Substitutions in a minibinder designed against a Bacillus DinB-like protein

The starting design is a 64-residue minibinder that rests its strands and loops against the helices and loops of a DinB-like domain-containing protein from Bacillus. All structures here, and all gains, losses and ties in binding, are computed rather than measured.

Target sequence: MRKEDIIEEKSSFINWVNSLAQMDEELWFLPFREGSWGTADVVSHFITWDRFVISRRMPALLSKEEIPSEKIDADAMNMEAGQYARSGISKKMLISEFAEARKELLLLLEKLEPERFQELYPGRDMTIGQYFAGLIEHDHKHKKEIEDHWERYVKQTSRQ

Starting binder sequence: KPLEEMTYEELAEYFEEDGAELDFSWIYYVIRIPLDDDYMLYLLYDADGNPSRLVRVEVYRRRR

This is the structural model for those sequences.
Amino acid sequence: MRKEDIIEEKSSFINWVNSLAQMDEELWFLPFREGSWGTADVVSHFITWDRFVISRRMPALLSKEEIPSEKIDADAMNMEAGQYARSGISKKMLISEFAEARKELLLLLEKLEPERFQELYPGRDMTIGQYFAGLIEHDHKHKKEIEDHWERYVKQTSRQ
Amino acid sequence: KPLEEMTYEELAEYFEEDGAELDFSWIYYVIRIPLDDDYMLYLLYDADGNPSRLVRVEVYRRRR
């Protein structure tokens, strides 16, 4: 995946997440299904993982250093993100925090030369372009979850 | 037991003698397994759900 396509795709989520401000509070917190995440949890999850990439991946990419295999407790990070989403923080504030985190990530991505994206991720077997393509696919997975959830909710409430 | 039904821990143990390495890439728990001199198998486990599940299998050319 080329640099310009990656930047366009990652940037597009700023406007899309901003559009979630239209959700009412019930929908914002409603789990996709019993025991699952809801929209608020996903937005907080985006913030958490953008910050992870900013702090734990981008410095080595920019310096062309390898990151050794390491143990990441993703379950703990995701649990904390869900707790933060439900801490009393407003929908507007959480959406604003996502926009700021994503903009910071985009500024760092701009510093990578275009040809780097066709080169191997240092110490791994995928290219840097393939790394970010995977992050983008994960973004779209959650976008589809939220959009399907929103559509179901609107249909349910319009029947009342 | 089919691979798509094994947990992250079960697959890591299953492939230990094949040189499996545990990693974290993208937003996934990853098991990297050498297939041969030229290719690596990547097993990707989603960290977004209650049970960790194998959600993707990918093959990459080894960086050597």

Binder F24 lies against target W49, F52, I72 and A74, binder W26 against target M126, Y131 and G134, and binder I27 against target W49, L135 and H138. Binder Y42 and Y60 meet the target loop at D125 and M126, while binder Y29 meets target A74 and D75. Salt bridges link binder D23 to target R124, binder D46 and D48 to target K141, and binder R56 to target E137. Each trial alters the best binder so far, called the working design, and is compared with it.

Trial 1 models M40A, which appears to impair binding. In strand 3, the methionine lies against target D125, which alanine hardly reaches. Binder R32 gains a salt bridge to that aspartate, but binder Y42 loses a hydrogen bond to its backbone and binder Y29 loses one to target D75. These losses may outweigh the gain, and M40 stays.

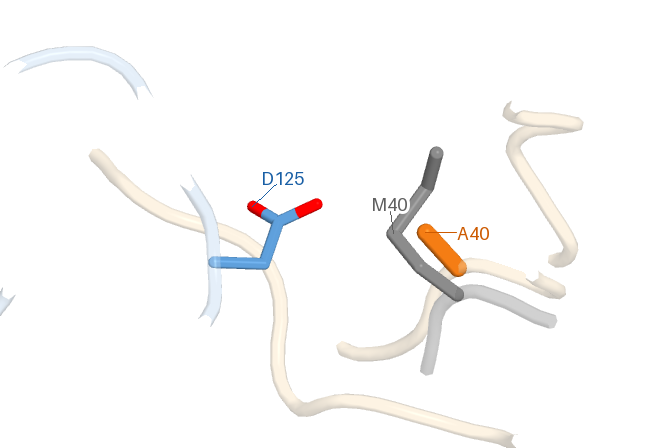
M40A beside target D125, with the old side chain gray, the new one orange and the target's residues blue. Each close-up shows one of several predicted models, with close polar atoms joined by dashes; the discussion ignores those that don't recur across predictions.

In trial 2, the Y42Q mutant looks like a large step backward in predicted binding. The strand 3 tyrosine hydrogen-bonds to the side chain and backbone of target D125 and leans on target M126. The variant cannot be placed reliably and is dropped. Glutamine can also form hydrogen bonds, so the ring's reach and surface probably matter.

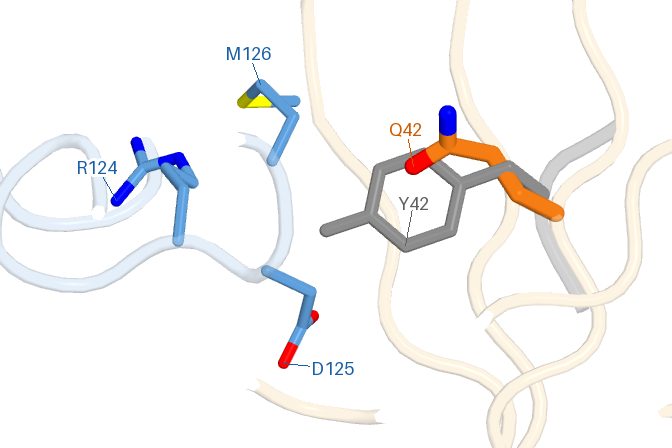
Y42Q laid onto the earlier design's pose, with target R124, D125 and M126.

For F24D, in trial 3, predicted binding is much lower. The strand 1 phenylalanine sits among target W49, F52, I72 and A74, and with aspartate no dependable complex emerges. Burying a charge in this nonpolar patch is likely to be costly. The working design is unchanged.

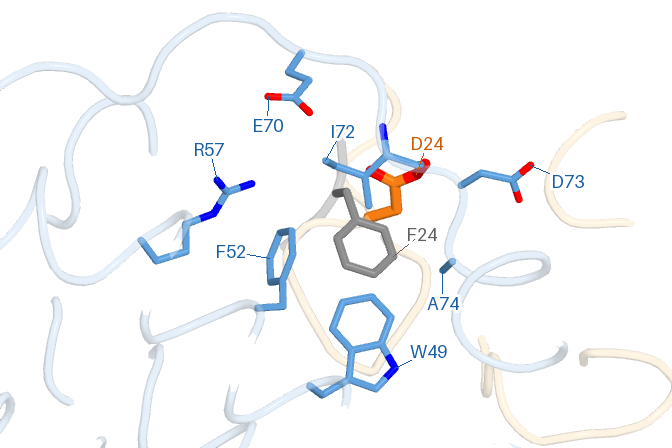
F24D with target W49, F52, R57, I72 and A74.

Trial 4 combines S25H, R56Q and R63A, and the likely result is much worse binding. Beforehand, binder S25 grazes target R124 and M126, binder R56 pairs with target E137, and binder R63 rests on target L120. The variant has no trustworthy placement and is set aside. Losing the salt bridge could contribute, but the three effects cannot be separated.

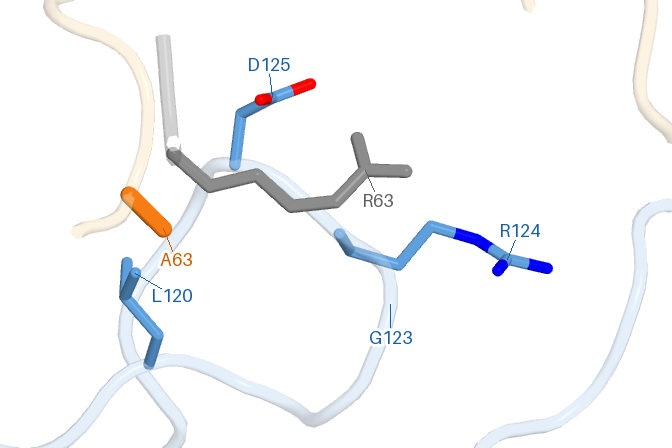
R63A laid onto the earlier design's pose, with target L120, G123, R124 and D125.

Trial 5 models F24L, which appears to impair binding severely. Leucine is nonpolar, yet the binder no longer settles convincingly on the target. Hydrophobicity alone thus seems insufficient beside target W49 and F52, where a broad, flat ring may fit better than a branched chain. Binder F24 is retained.

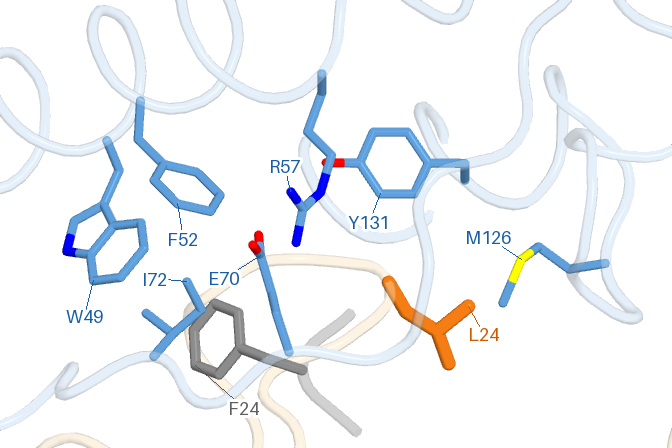
F24L laid onto the earlier design's pose, with target W49, F52, R57 and I72.

In trial 6, the G49E mutant looks like an improvement in predicted binding. The loop glycine has no lasting target contact, and glutamate only brushes target D75. Elsewhere, binder D48 gains a hydrogen bond to target H45, and binder D23 and N50 settle against target R124 and D75, respectively, although binder Y29 loses its hydrogen bond to the target D75 side chain. Replacing a flexible glycine may steady the loop. G49E enters the working design.

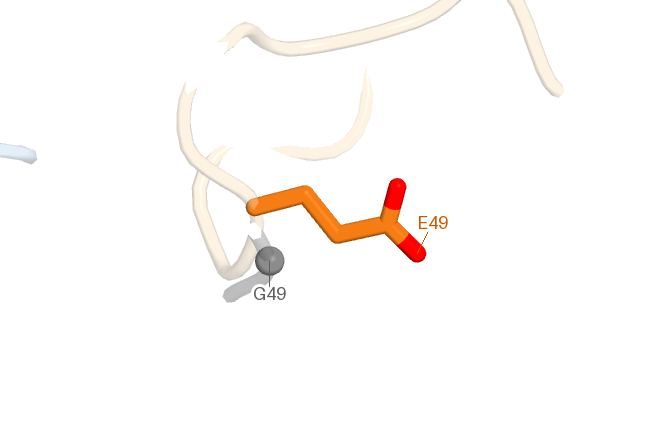
G49E, with no target residue close enough to be drawn.

For Y29R, in trial 7, computed binding is far lower. The strand 2 tyrosine covers target A74 and hydrogen-bonds to the backbone of target A74 and D75. Arginine leaves the binding arrangement uncertain, perhaps because a flexible, charged chain replaces a ring poorly here, even near target aspartates. It is not kept.

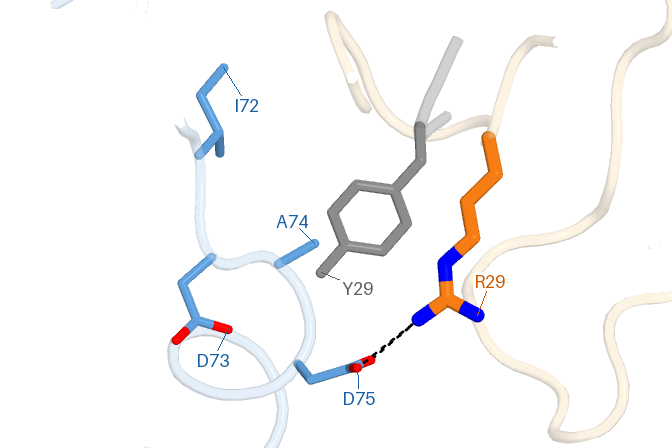
Y29R with target I72, D73, A74 and D75.

Trial 8 brings together F24R, W26P and D48S, and much worse binding is expected. Two aromatic rings leave the interface, along with an aspartate that engages target H45, H138, H142 and K141. Proline also restricts the backbone. Any of these changes could explain why no reliable complex is predicted, and none is carried forward.

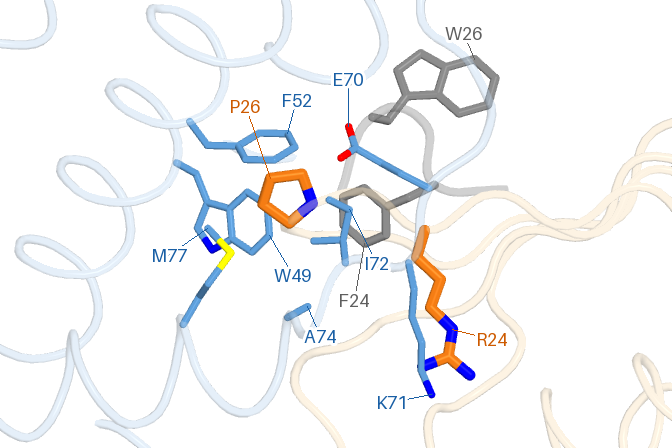
W26P and F24R laid onto the earlier design's pose, with target W49, F52, I72, A74 and M77.

Trial 9 models A47Y, which appears to weaken binding sharply. The loop alanine hydrogen-bonds through its backbone to target N78, whereas the tyrosine variant finds no clear position on the target. So close an approach may leave too little room for a large ring. The alanine stays.

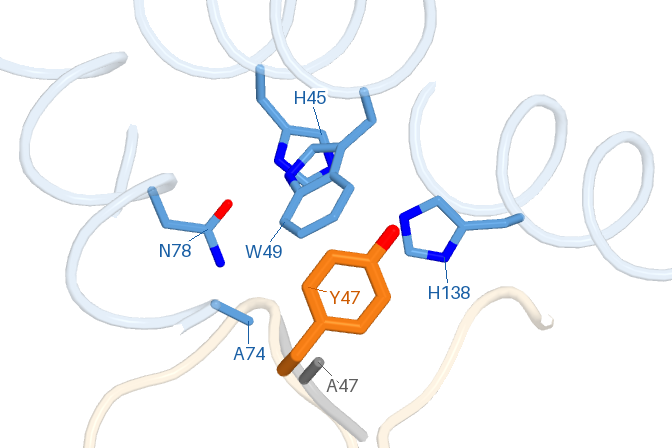
A47Y with target H45, W49, A74, N78 and H138.

In trial 10, the mutant carrying F24Y, S25A and R63N looks like a major setback in the model. Binder Y24 still meets target W49, I72 and A74, but the contact with target F52 and the backbone hydrogen bond to target R57 disappear. Binder A25 only skims target M126. Binder R63, which in the working design hydrogen-bonds to target G123 and D125, gives way to an asparagine that scarcely reaches that loop. Binder D48 also loses its bond to target H45. The damage may have several sources, and the set is discarded.

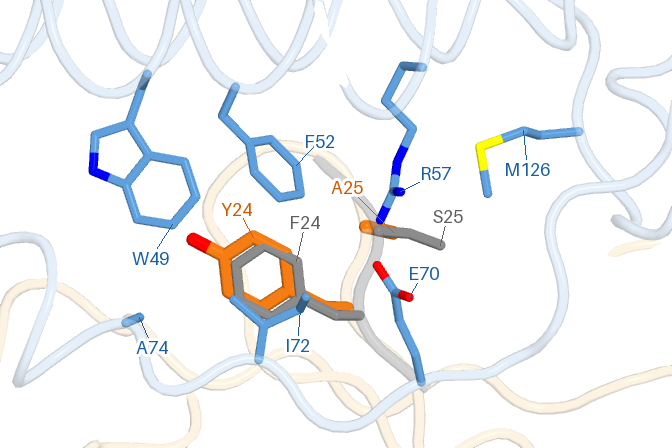
F24Y and S25A with target W49, F52, R57, I72, A74 and M126.

For D23A, Y42R and R56Y, in trial 11, predicted binding is much lower. The substitutions remove the salt-bridge partners of target R124 and E137 and the ring against target D125 and M126. The variant cannot be positioned with confidence and is dropped. This agrees with Y42Q, although no single cause is isolated.

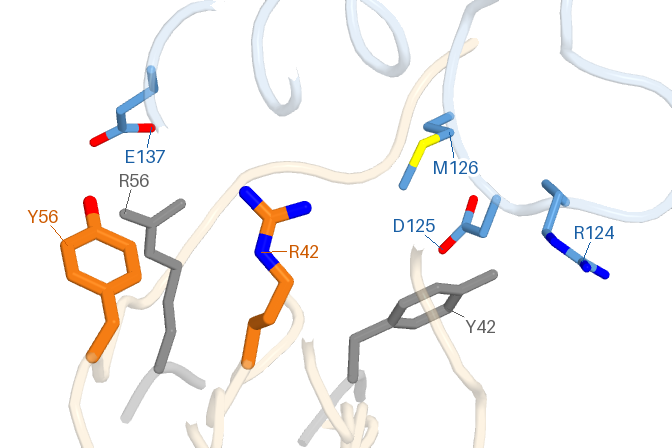
Y42R and R56Y with target R124, D125, M126 and E137.

Trial 12 makes E49M, with little or no change expected in binding. Both side chains only graze target D75, and binder N50 loses its contact there without evident cost. The earlier gain therefore seems to owe more to replacing glycine than to adding a charge. The working design keeps E49.

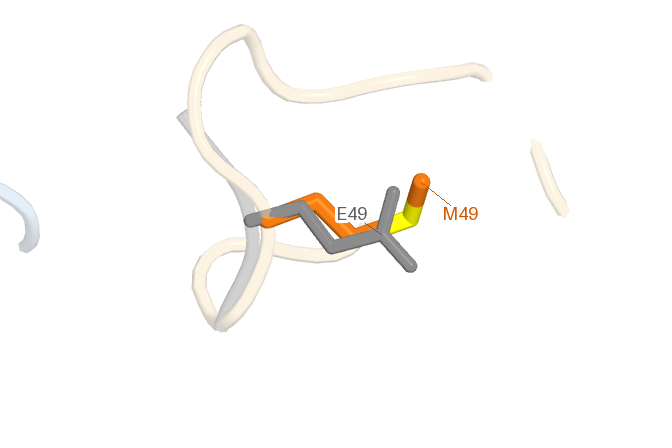
E49M, with no target residue close enough to be drawn.

Trial 13 models W26A, I27N and D46Y, which together appear to impair binding greatly. Binder A26 touches target G134 and L135 but lacks the tryptophan's packing against target M126 and Y131 and its hydrogen bonds to the backbone of target Q130 and Y131. Binder N27 loses target L135 and puts a polar group beside target W49. Binder Y46 lies against target H138 and K141, but the salt bridges to that lysine vanish. Lost packing and lost charge pairing may both contribute, and the set is rejected.

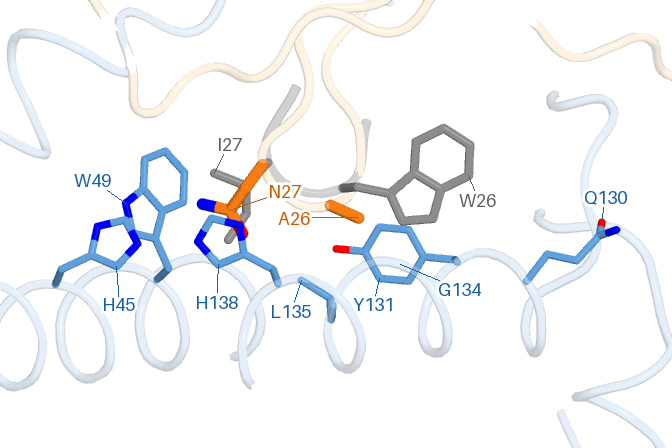
W26A and I27N with target W49, Q130, Y131, G134, L135 and H138.

In trial 14, the mutant carrying S25M, M40A and L41A looks like an improvement in computed binding. Where serine made only glancing contact, binder M25 nestles among target Y121, R124, M126 and Y131. Binder position 40 hardly touches target D125 before or after, and position 41 has no persistent target contact. The new packing is a plausible explanation, especially as M40A alone was unfavorable in the starting design, but S25M is not tested separately. All three join the working design.

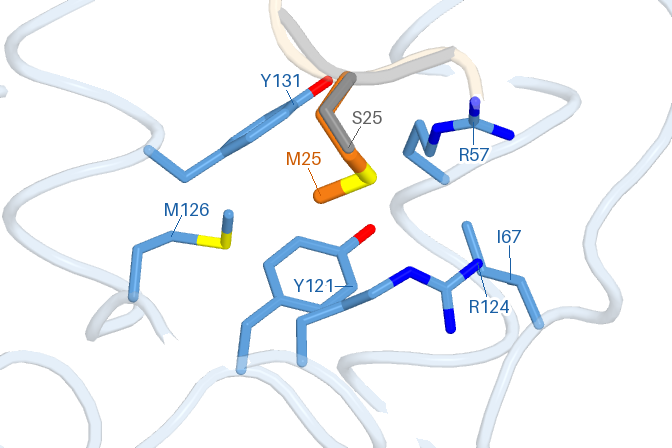
S25M with target Y121, R124, M126 and Y131.

For E17K, in trial 15, predicted binding is about steady. Neither residue at this helix 1 position keeps contact with the target, which may be why reversing the charge matters little. Binder E17 remains.

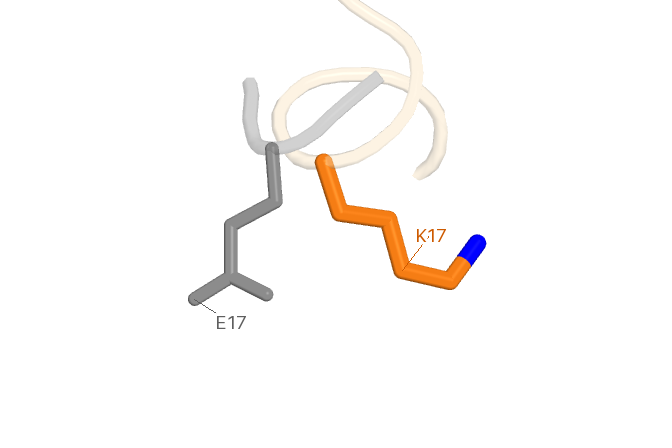
E17K, with no target residue close enough to be drawn.

Trial 16 makes Y29W, and binding is expected to stay about the same. Tryptophan still covers target A74, adds contact with target D75, and hydrogen-bonds to the target backbone at I72 instead of A74. Taken with Y29R, this suggests that either aromatic ring serves. The working design keeps Y29.

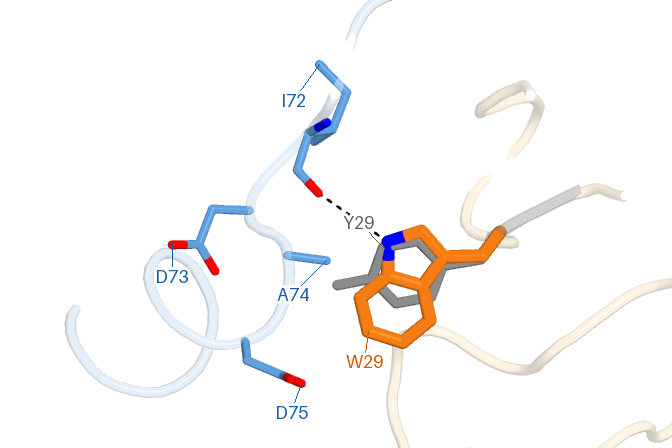
Y29W with target I72, D73, A74 and D75.

Trial 17 models L11A, which appears to enhance binding. Neither leucine nor alanine at this helix 1 position makes lasting contact with the target, so the contacts do not explain the gain. L11A is carried forward.

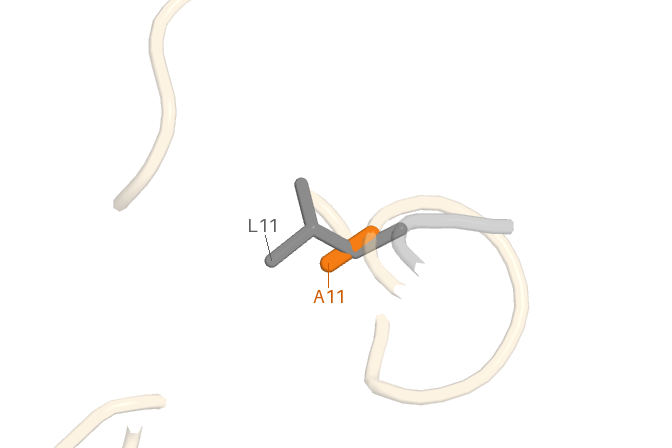
L11A, with no target residue close enough to be drawn.

The best design overall carries L11A, S25M, M40A, L41A and G49E. It is predicted to bind far better than the starting design, and its interface is modeled with confidence.

Final binder sequence: KPLEEMTYEEAAEYFEEDGAELDFMWIYYVIRIPLDDDYAAYLLYDADENPSRLVRVEVYRRRR

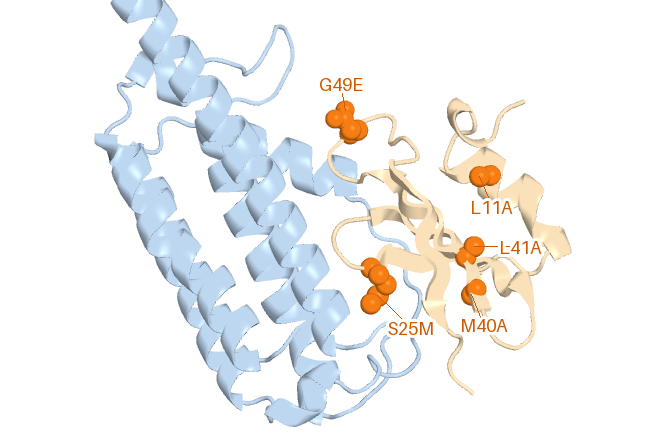
The final complex, with the target pale blue, the binder pale orange and the side chains that differ from the start as orange spheres.

Against this target, the predictions favor a nonpolar stretch at binder positions 24 to 27: phenylalanine against target W49 and F52, probably methionine beside target Y121 and M126, tryptophan along target Y131 and G134, and isoleucine against target L135. Around it they favor tyrosine or tryptophan at binder position 29, tyrosine at 42, a small residue at 47, and glutamate or methionine over glycine at 49. The best model also pairs binder D23 with target R124, binder D46 and D48 with target K141, binder R56 with target E137, and binder R32 and R63 with target D125. Support for these pairs, and for positions 25 to 27, comes only from contacts and combined substitutions. The predictions argue against aspartate or leucine at binder position 24, giving up the ring at 29 or 42, placing a bulky ring at 47, and stripping out charged partners together with nonpolar contacts.